Mutating a minibinder against Contactin-5

The starting design is a helical minibinder of 68 residues, modelled with its second and fourth helices lying across strands and nearby loops of Contactin-5. All the structures described here are predictions, and each effect on binding is computed from them, not measured.

Target sequence: MSFLVLTESVDYGPVFVQEPNDIIFPTDSDEKKVALNCEVRGNPVPNYRWLRNGTEIDLESDYRYSLIDGTFIISNPSEAKDSGHYQCLAANTFGSILSREAILQFACE

Starting binder: DEGEERFRRQFLDAFQAHYGPERGESYYNLMLEDYRANPAAFNSDRAMRRHRRSFRAYYDRERRERAQ

Predicted structure:
């Protein structure tokens, strides 16, 4: 009865399924949130951290921040506070991976 | 401690040489958090090399492509 469970127990370091992409957020947008996507596979399940301009983002430092799995979400984004180069870092006991830099920019259409 | 000092020697200098002093130190501090949370994940030279190599696998490709 426990046939395929052994394949699920195979450990491996993280690999990217989806790295974050550049975003141009329109300054006149009705949209109230911006999302930076990051998805990895790994066993054990990797943890996610986000960086802005090479420095780790403290999720507790701003109530506008949230992290849902690998997706970093900023509510009510603003150019002064949130523009920059973002990276996703994912890690488990077998490895750590750092994503490309995704640029969050603001532009008036 | 002596394990943390060996970790510093293997990661900080390599990251600063590869990414520059500011970015290298910043990335080192992220890996240091992982070390402190689970030193056993870095308990051999092979494990440390694995972590350094994987860390560079994706972003280094991006950096080379942007430079062209």

On helix 2, the binder's Y27 and L30 cover a patch of target leucines, L51, L89 and L98, while its E33 and D34 pair with the target's R49. Helix 4 follows the target from T93 to E101, with binder residues R50 and H51 at one end, F55, Y58 and Y59 in the middle, and E62 at the other end. This design is the first running best, and each candidate is built from the running best and compared with it.

The first candidate, Q10F+L30I, is predicted to bind better. Position 10, on helix 1, has no lasting contact with the target as either glutamine or phenylalanine. At position 30, isoleucine keeps leucine's contacts with the target's L51, E56 and L89, though a backbone hydrogen bond to R49 disappears. Elsewhere, the binder's F55 now rests against the target's S96. Isoleucine branches closer to the backbone and may fit the patch more snugly, but F10 could also act through the binder's own fold, so neither gets sole credit. Both are carried forward.

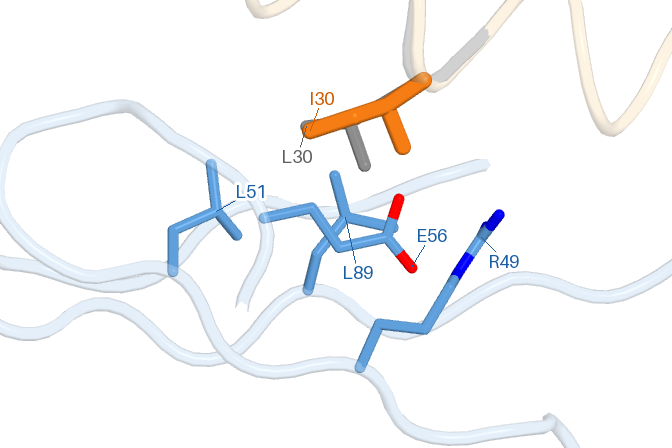
L30I beside target residues R49, L51, E56 and L89, with the old side chain in gray, the new one in orange and the target's residues in blue. These views use one predicted model apiece and draw its polar contacts as dashes; the discussion ignores those that don't recur across predictions.

Next comes E62Y, which ranks far lower. The glutamate, late in helix 4, lies against the target's R100 and forms a salt bridge with it. With tyrosine there, the binder cannot be placed reliably, so there are no new contacts to inspect. A bulky, rigid ring may be a poor match for this polar loop, although size and charge change together here.

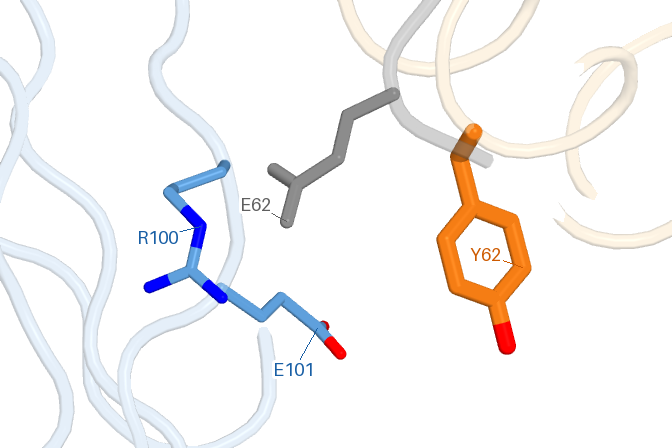
E62Y with the target's R100 and E101.

Y59L is predicted to weaken binding greatly. This helix 4 tyrosine touches the target's L98 and E101 and hydrogen bonds to the latter, serving a nonpolar and a charged neighbour at once. The leucine variant has no dependable position on the target. Leucine is shorter and has no polar tip, which suggests that being hydrophobic is not enough here.

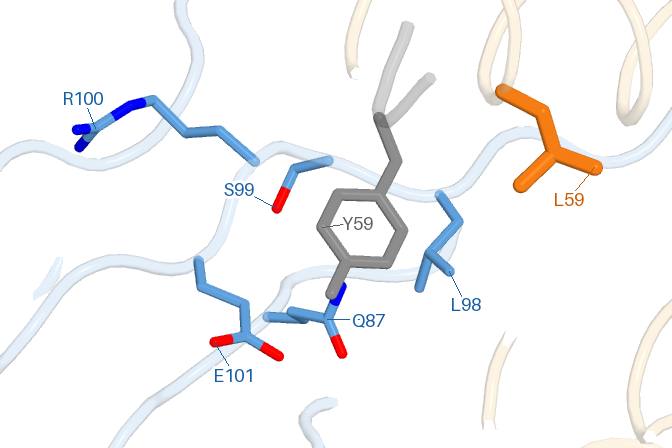
Y59L, laid onto the earlier design's pose, near target residues Q87, L98 and E101.

On helix 2, D34A is predicted to be very harmful. Aspartate forms a salt bridge with R49, on a target strand, and alanine's methyl group cannot replace it. The modelled complex becomes uncertain even though the binder's E33 is still available, so the neighbouring acid apparently cannot do the job alone.

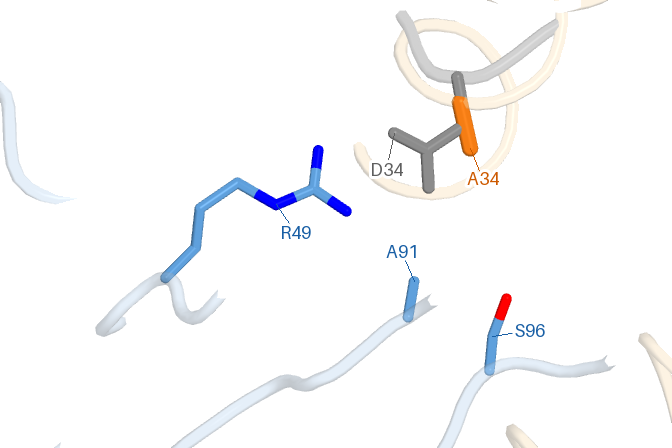
D34A, overlaid on the earlier design's pose, with the target's R49, A91 and S96.

The pair H51Q+E62Y ranks far below the running best. The binder's H51 sits against the target's F94 and G95 and hydrogen bonds to S96 and the backbone of T93. Glutamine can make hydrogen bonds too, but lacks the flat ring. No clear binding mode emerges, and since E62Y already causes a large drop alone, this says little about H51Q.

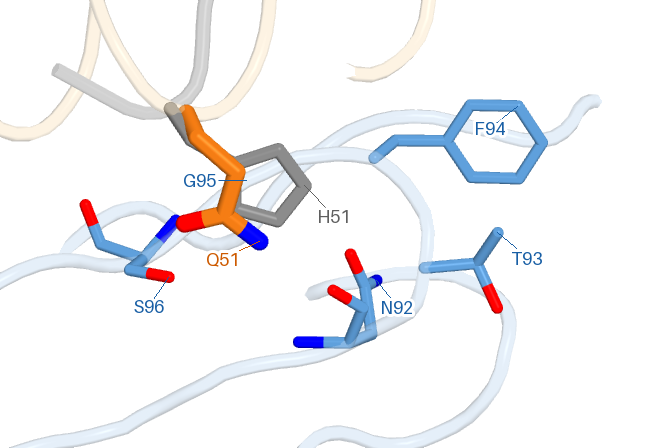
H51Q, placed on the earlier design's pose, alongside target residues T93, F94, G95 and S96.

With Y27W+F55H, the design is predicted to bind much worse. Y27 covers the target's L51 and L98 and hydrogen bonds to Q87, while F55 reaches from the binder's helix 4 to the target's L89, S96 and L98. Tryptophan adds bulk and drops the hydroxyl, and histidine brings polarity to a leucine surface. Either could be responsible, and the prediction is too uncertain to show where the new rings go.

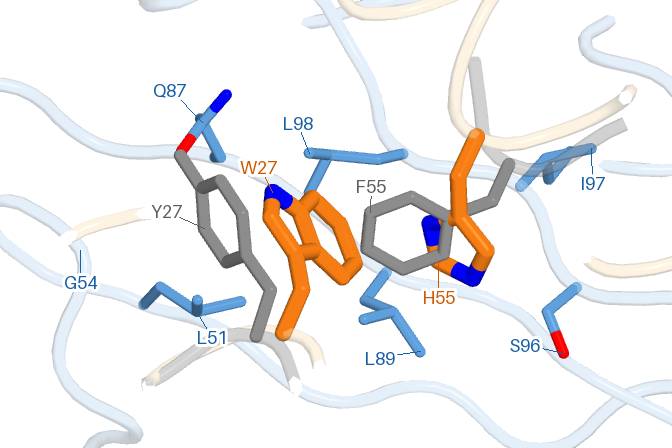
Y27W and F55H, laid onto the earlier design's pose, among the target's L51, Q87, L89, S96 and L98.

D34S+R50A ranks much lower. Serine has no charge to continue D34's salt bridge with the target's R49. On helix 4, alanine removes the long side chain of R50, which lies along the target's F94 and hydrogen bonds to its backbone. The binder no longer docks convincingly, plausibly because both helices lose a hold, but the two effects cannot be separated.

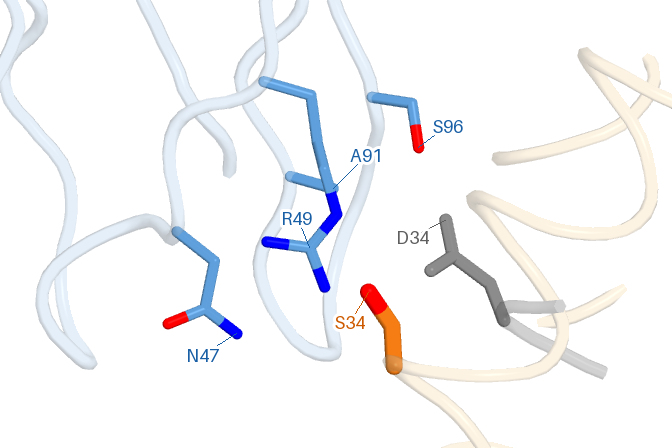
D34S near target residues N47, R49, A91 and S96.

The combination I30L+H51Q is predicted to weaken binding sharply. It restores the original leucine opposite the target's L51, E56 and L89, and replaces the histidine that fits against T93 through S96. The resulting placement is unreliable. Leucine is accommodated in the starting design, so suspicion falls on H51Q, but undoing L30I may contribute as well.

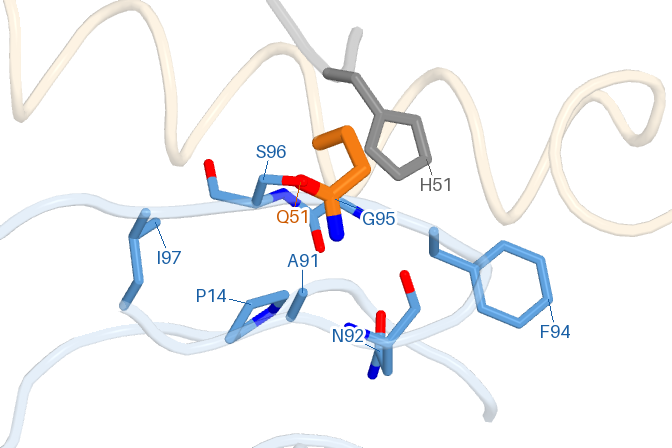
H51Q, superimposed on the earlier design's pose, with the target's N92, F94, G95 and S96.

Y59Q is predicted to be strongly harmful. Glutamine could in principle take over the tyrosine's hydrogen bond to the target's E101, but it offers much less nonpolar surface to L98, and no trustworthy complex results. Together with Y59L, this suggests that the position needs the reach, ring and hydroxyl that tyrosine combines.

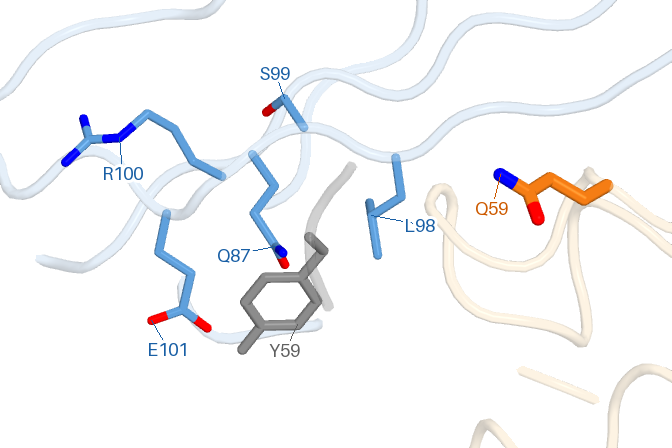
Y59Q, set onto the earlier design's pose, beside target residues L98, S99, R100 and E101.

The single mutation R50Q ranks far lower. Arginine meets the target's F94 through both close contact and a backbone hydrogen bond, and with glutamine the binder's position is left in doubt. Glutamine is also a hydrogen bond donor, but it is shorter and neutral, and may not reach this loop in the same way.

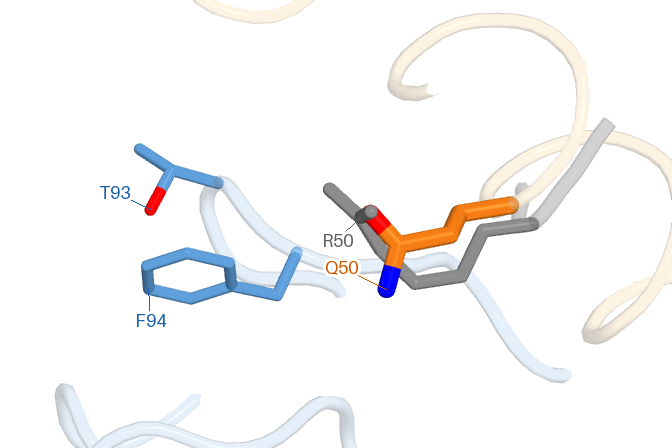
R50Q next to the target's T93 and F94.

R23Q+H51A is predicted to bind far worse. R23, on helix 2, touches the target's G54 and forms a salt bridge with E101, a charge pairing that glutamine cannot supply. Alanine at binder position 51 gives up the ring and its hydrogen bonding around the target's T93 and S96. With no credible pose to examine, the loss cannot be assigned to either mutation.

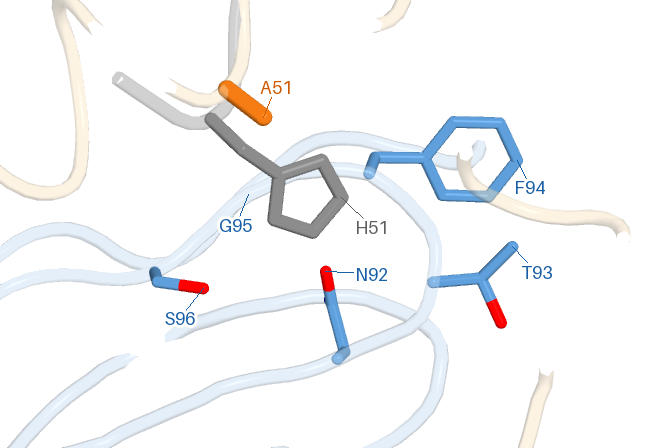
H51A, laid onto the earlier design's pose, with target residues T93, F94, G95 and S96.

Tried alone, F55H is predicted to be very harmful. Phenylalanine nestles against the target's L89, S96 and L98, and its backbone hydrogen bonds to that of S96. Histidine has the same backbone, yet the variant finds no well-defined seat. The likely reason is that a smaller, more polar ring is a poor partner for the leucines.

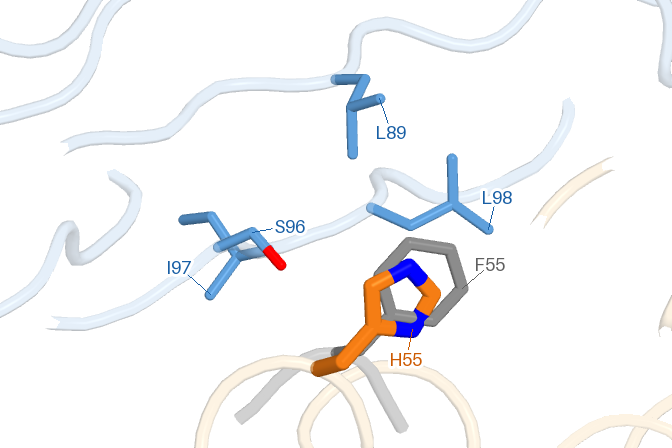
F55H among the target's L89, S96, I97 and L98.

R50E ranks far beneath the running best. Here the new contacts can be read: glutamate only grazes the target's F94, and arginine's hydrogen bond to that backbone is gone. Farther away, the binder's Y58 loses its hydrogen bond to the backbone of the target's F16, while the binder's Y27 gains contact with the target's G54. As with glutamine, a shorter side chain without positive charge seems unable to hold the loop.

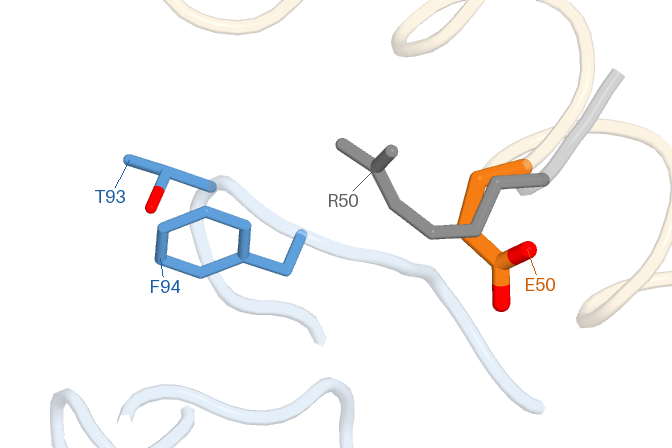
R50E with target residues T93 and F94.

With I30Y, binding is predicted to weaken substantially. Isoleucine fits against the target's L51, E56 and L89, whereas the tyrosine variant cannot be positioned with any certainty. Leucine and isoleucine both sit in this space, so a long aromatic side chain probably crowds it.

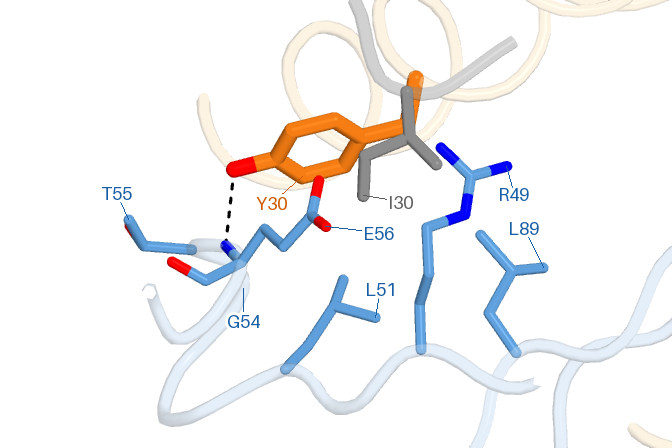
I30Y beside the target's R49, L51, E56 and L89.

R23Q+E62Y is predicted to bind much worse. The mutations remove the charges that pair the binder's R23 with the target's E101 and the binder's E62 with the target's R100, and the arrangement of the complex is unresolved. E62Y is enough for a large drop, so the cost of R23Q remains unknown.

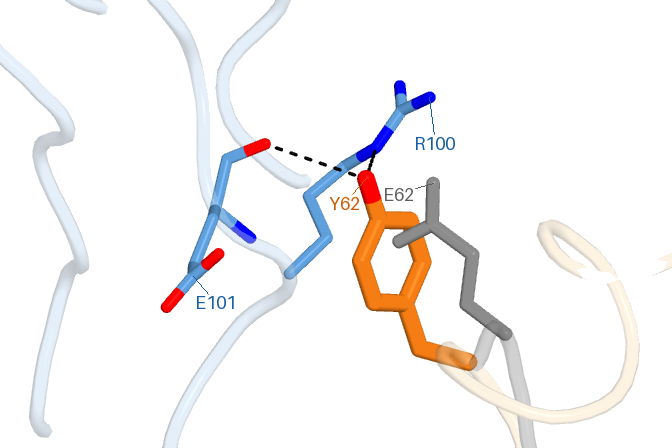
E62Y alongside target residues R100 and E101.

E62Q is predicted to strengthen binding. Glutamine gives up the salt bridge with the target's R100 but stays against that residue, and it adds contact with E101 and a hydrogen bond to the E101 backbone. It is about the size of glutamate, can donate a hydrogen bond and brings no negative charge near the target's acid, which may explain the gain. It also suggests that tyrosine's problem is shape more than lost charge. E62Q joins Q10F and L30I in the running best.

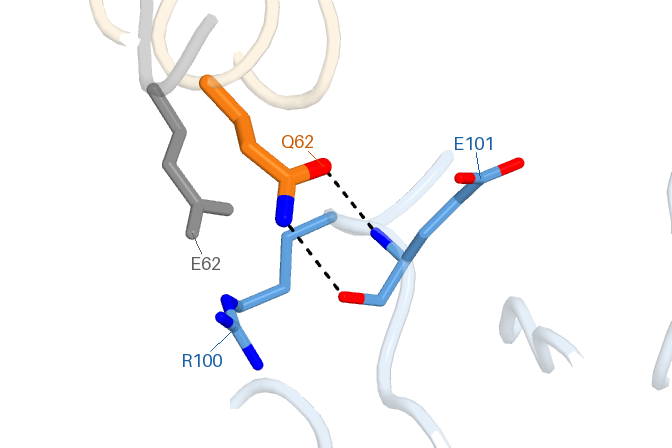
E62Q next to the target's R100 and E101.

Against this new running best, S54W+R61V ranks far lower. On helix 4, the small S54 hydrogen bonds to the backbone of the target's S96, while the binder's R61 has no persistent partner on the target. The variant gives no reliable complex. Tryptophan in such close quarters is the obvious suspect, but valine is a poor helix former and could also play a part.

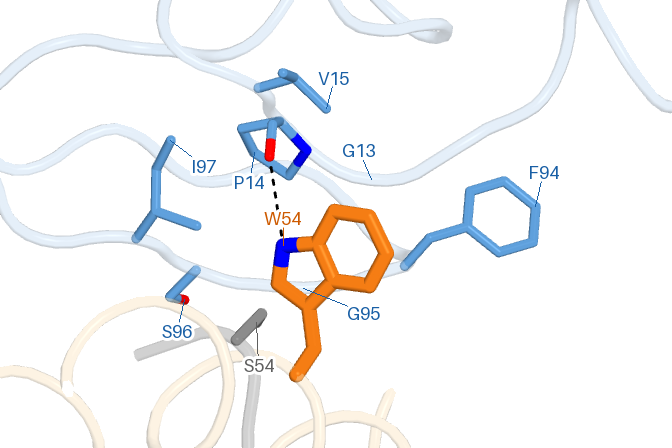
S54W near target residues P14, V15, G95, S96 and I97.

Y27I is predicted to be highly harmful. The tyrosine spans the target's L51 and L98 and hydrogen bonds to Q87, and with isoleucine the docking becomes ambiguous. Although isoleucine suits leucines chemically, it cannot make that hydrogen bond and is probably too short to cover the same surface.

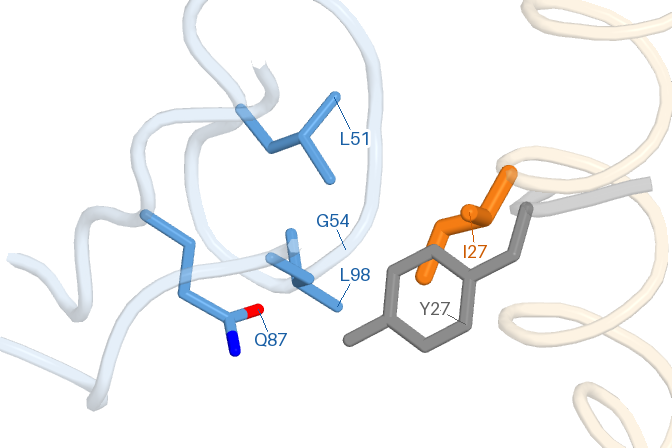
Y27I with the target's L51, G54, Q87 and L98.

R50H+S54A is predicted to bind far worse. Histidine lacks the reach that arginine has along the target's F94, and alanine lacks the hydroxyl that serine can offer the backbone of S96. The prediction does not settle on a pose. The outcome agrees with the other replacements of the binder's R50, so it does not establish whether S54A matters.

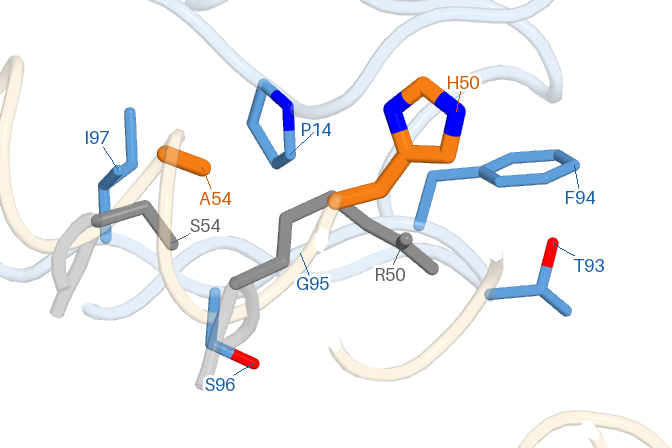
R50H and S54A beside target residues T93, F94, G95 and S96.

The best design overall is Q10F+L30I+E62Q, which ranks far higher than the start and has a confidently predicted interface. It keeps most of the original contacts. In addition, the binder's R66, which starts out close to the like charge of the target's R100, now forms a salt bridge with the target's E101.

Final binder: DEGEERFRRFFLDAFQAHYGPERGESYYNIMLEDYRANPAAFNSDRAMRRHRRSFRAYYDRQRRERAQ

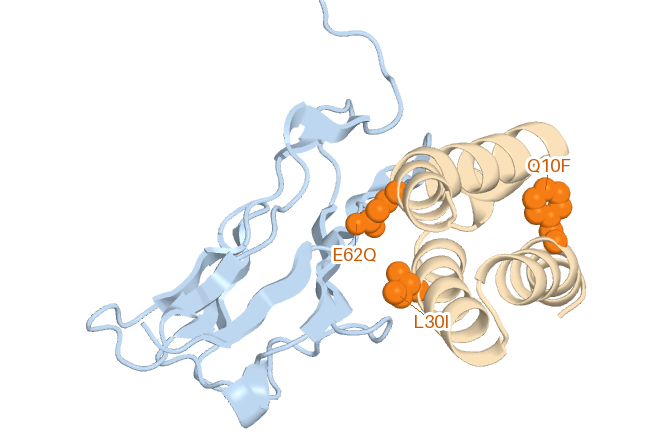
The whole final complex, with the target in pale blue, the binder in pale orange and the side chains that differ from the start as orange spheres.

For this face of Contactin-5, the predictions favor a closely fitted cover over the target's L51, L89 and L98. On the binder, that means a compact aliphatic residue such as isoleucine at 30, phenylalanine at 55, and tyrosines at 27 and 59, which touch the leucines while hydrogen bonding to the target's Q87 and E101. Around this core they favor aspartate at 34 for the target's R49, arginine at 50 for its F94 loop, and neutral glutamine at 62 beside its R100 and E101. The binder's H51 and S54 are sensible to keep for their hydrogen bonds to the target backbone, though neither is tested alone.

The changes to avoid, by the same predictions, are a bulky ring at binder position 30 or 62, a polar ring at 55, smaller non-aromatic side chains at 27 or 59, a shorter side chain at 50, and loss of the acid at 34.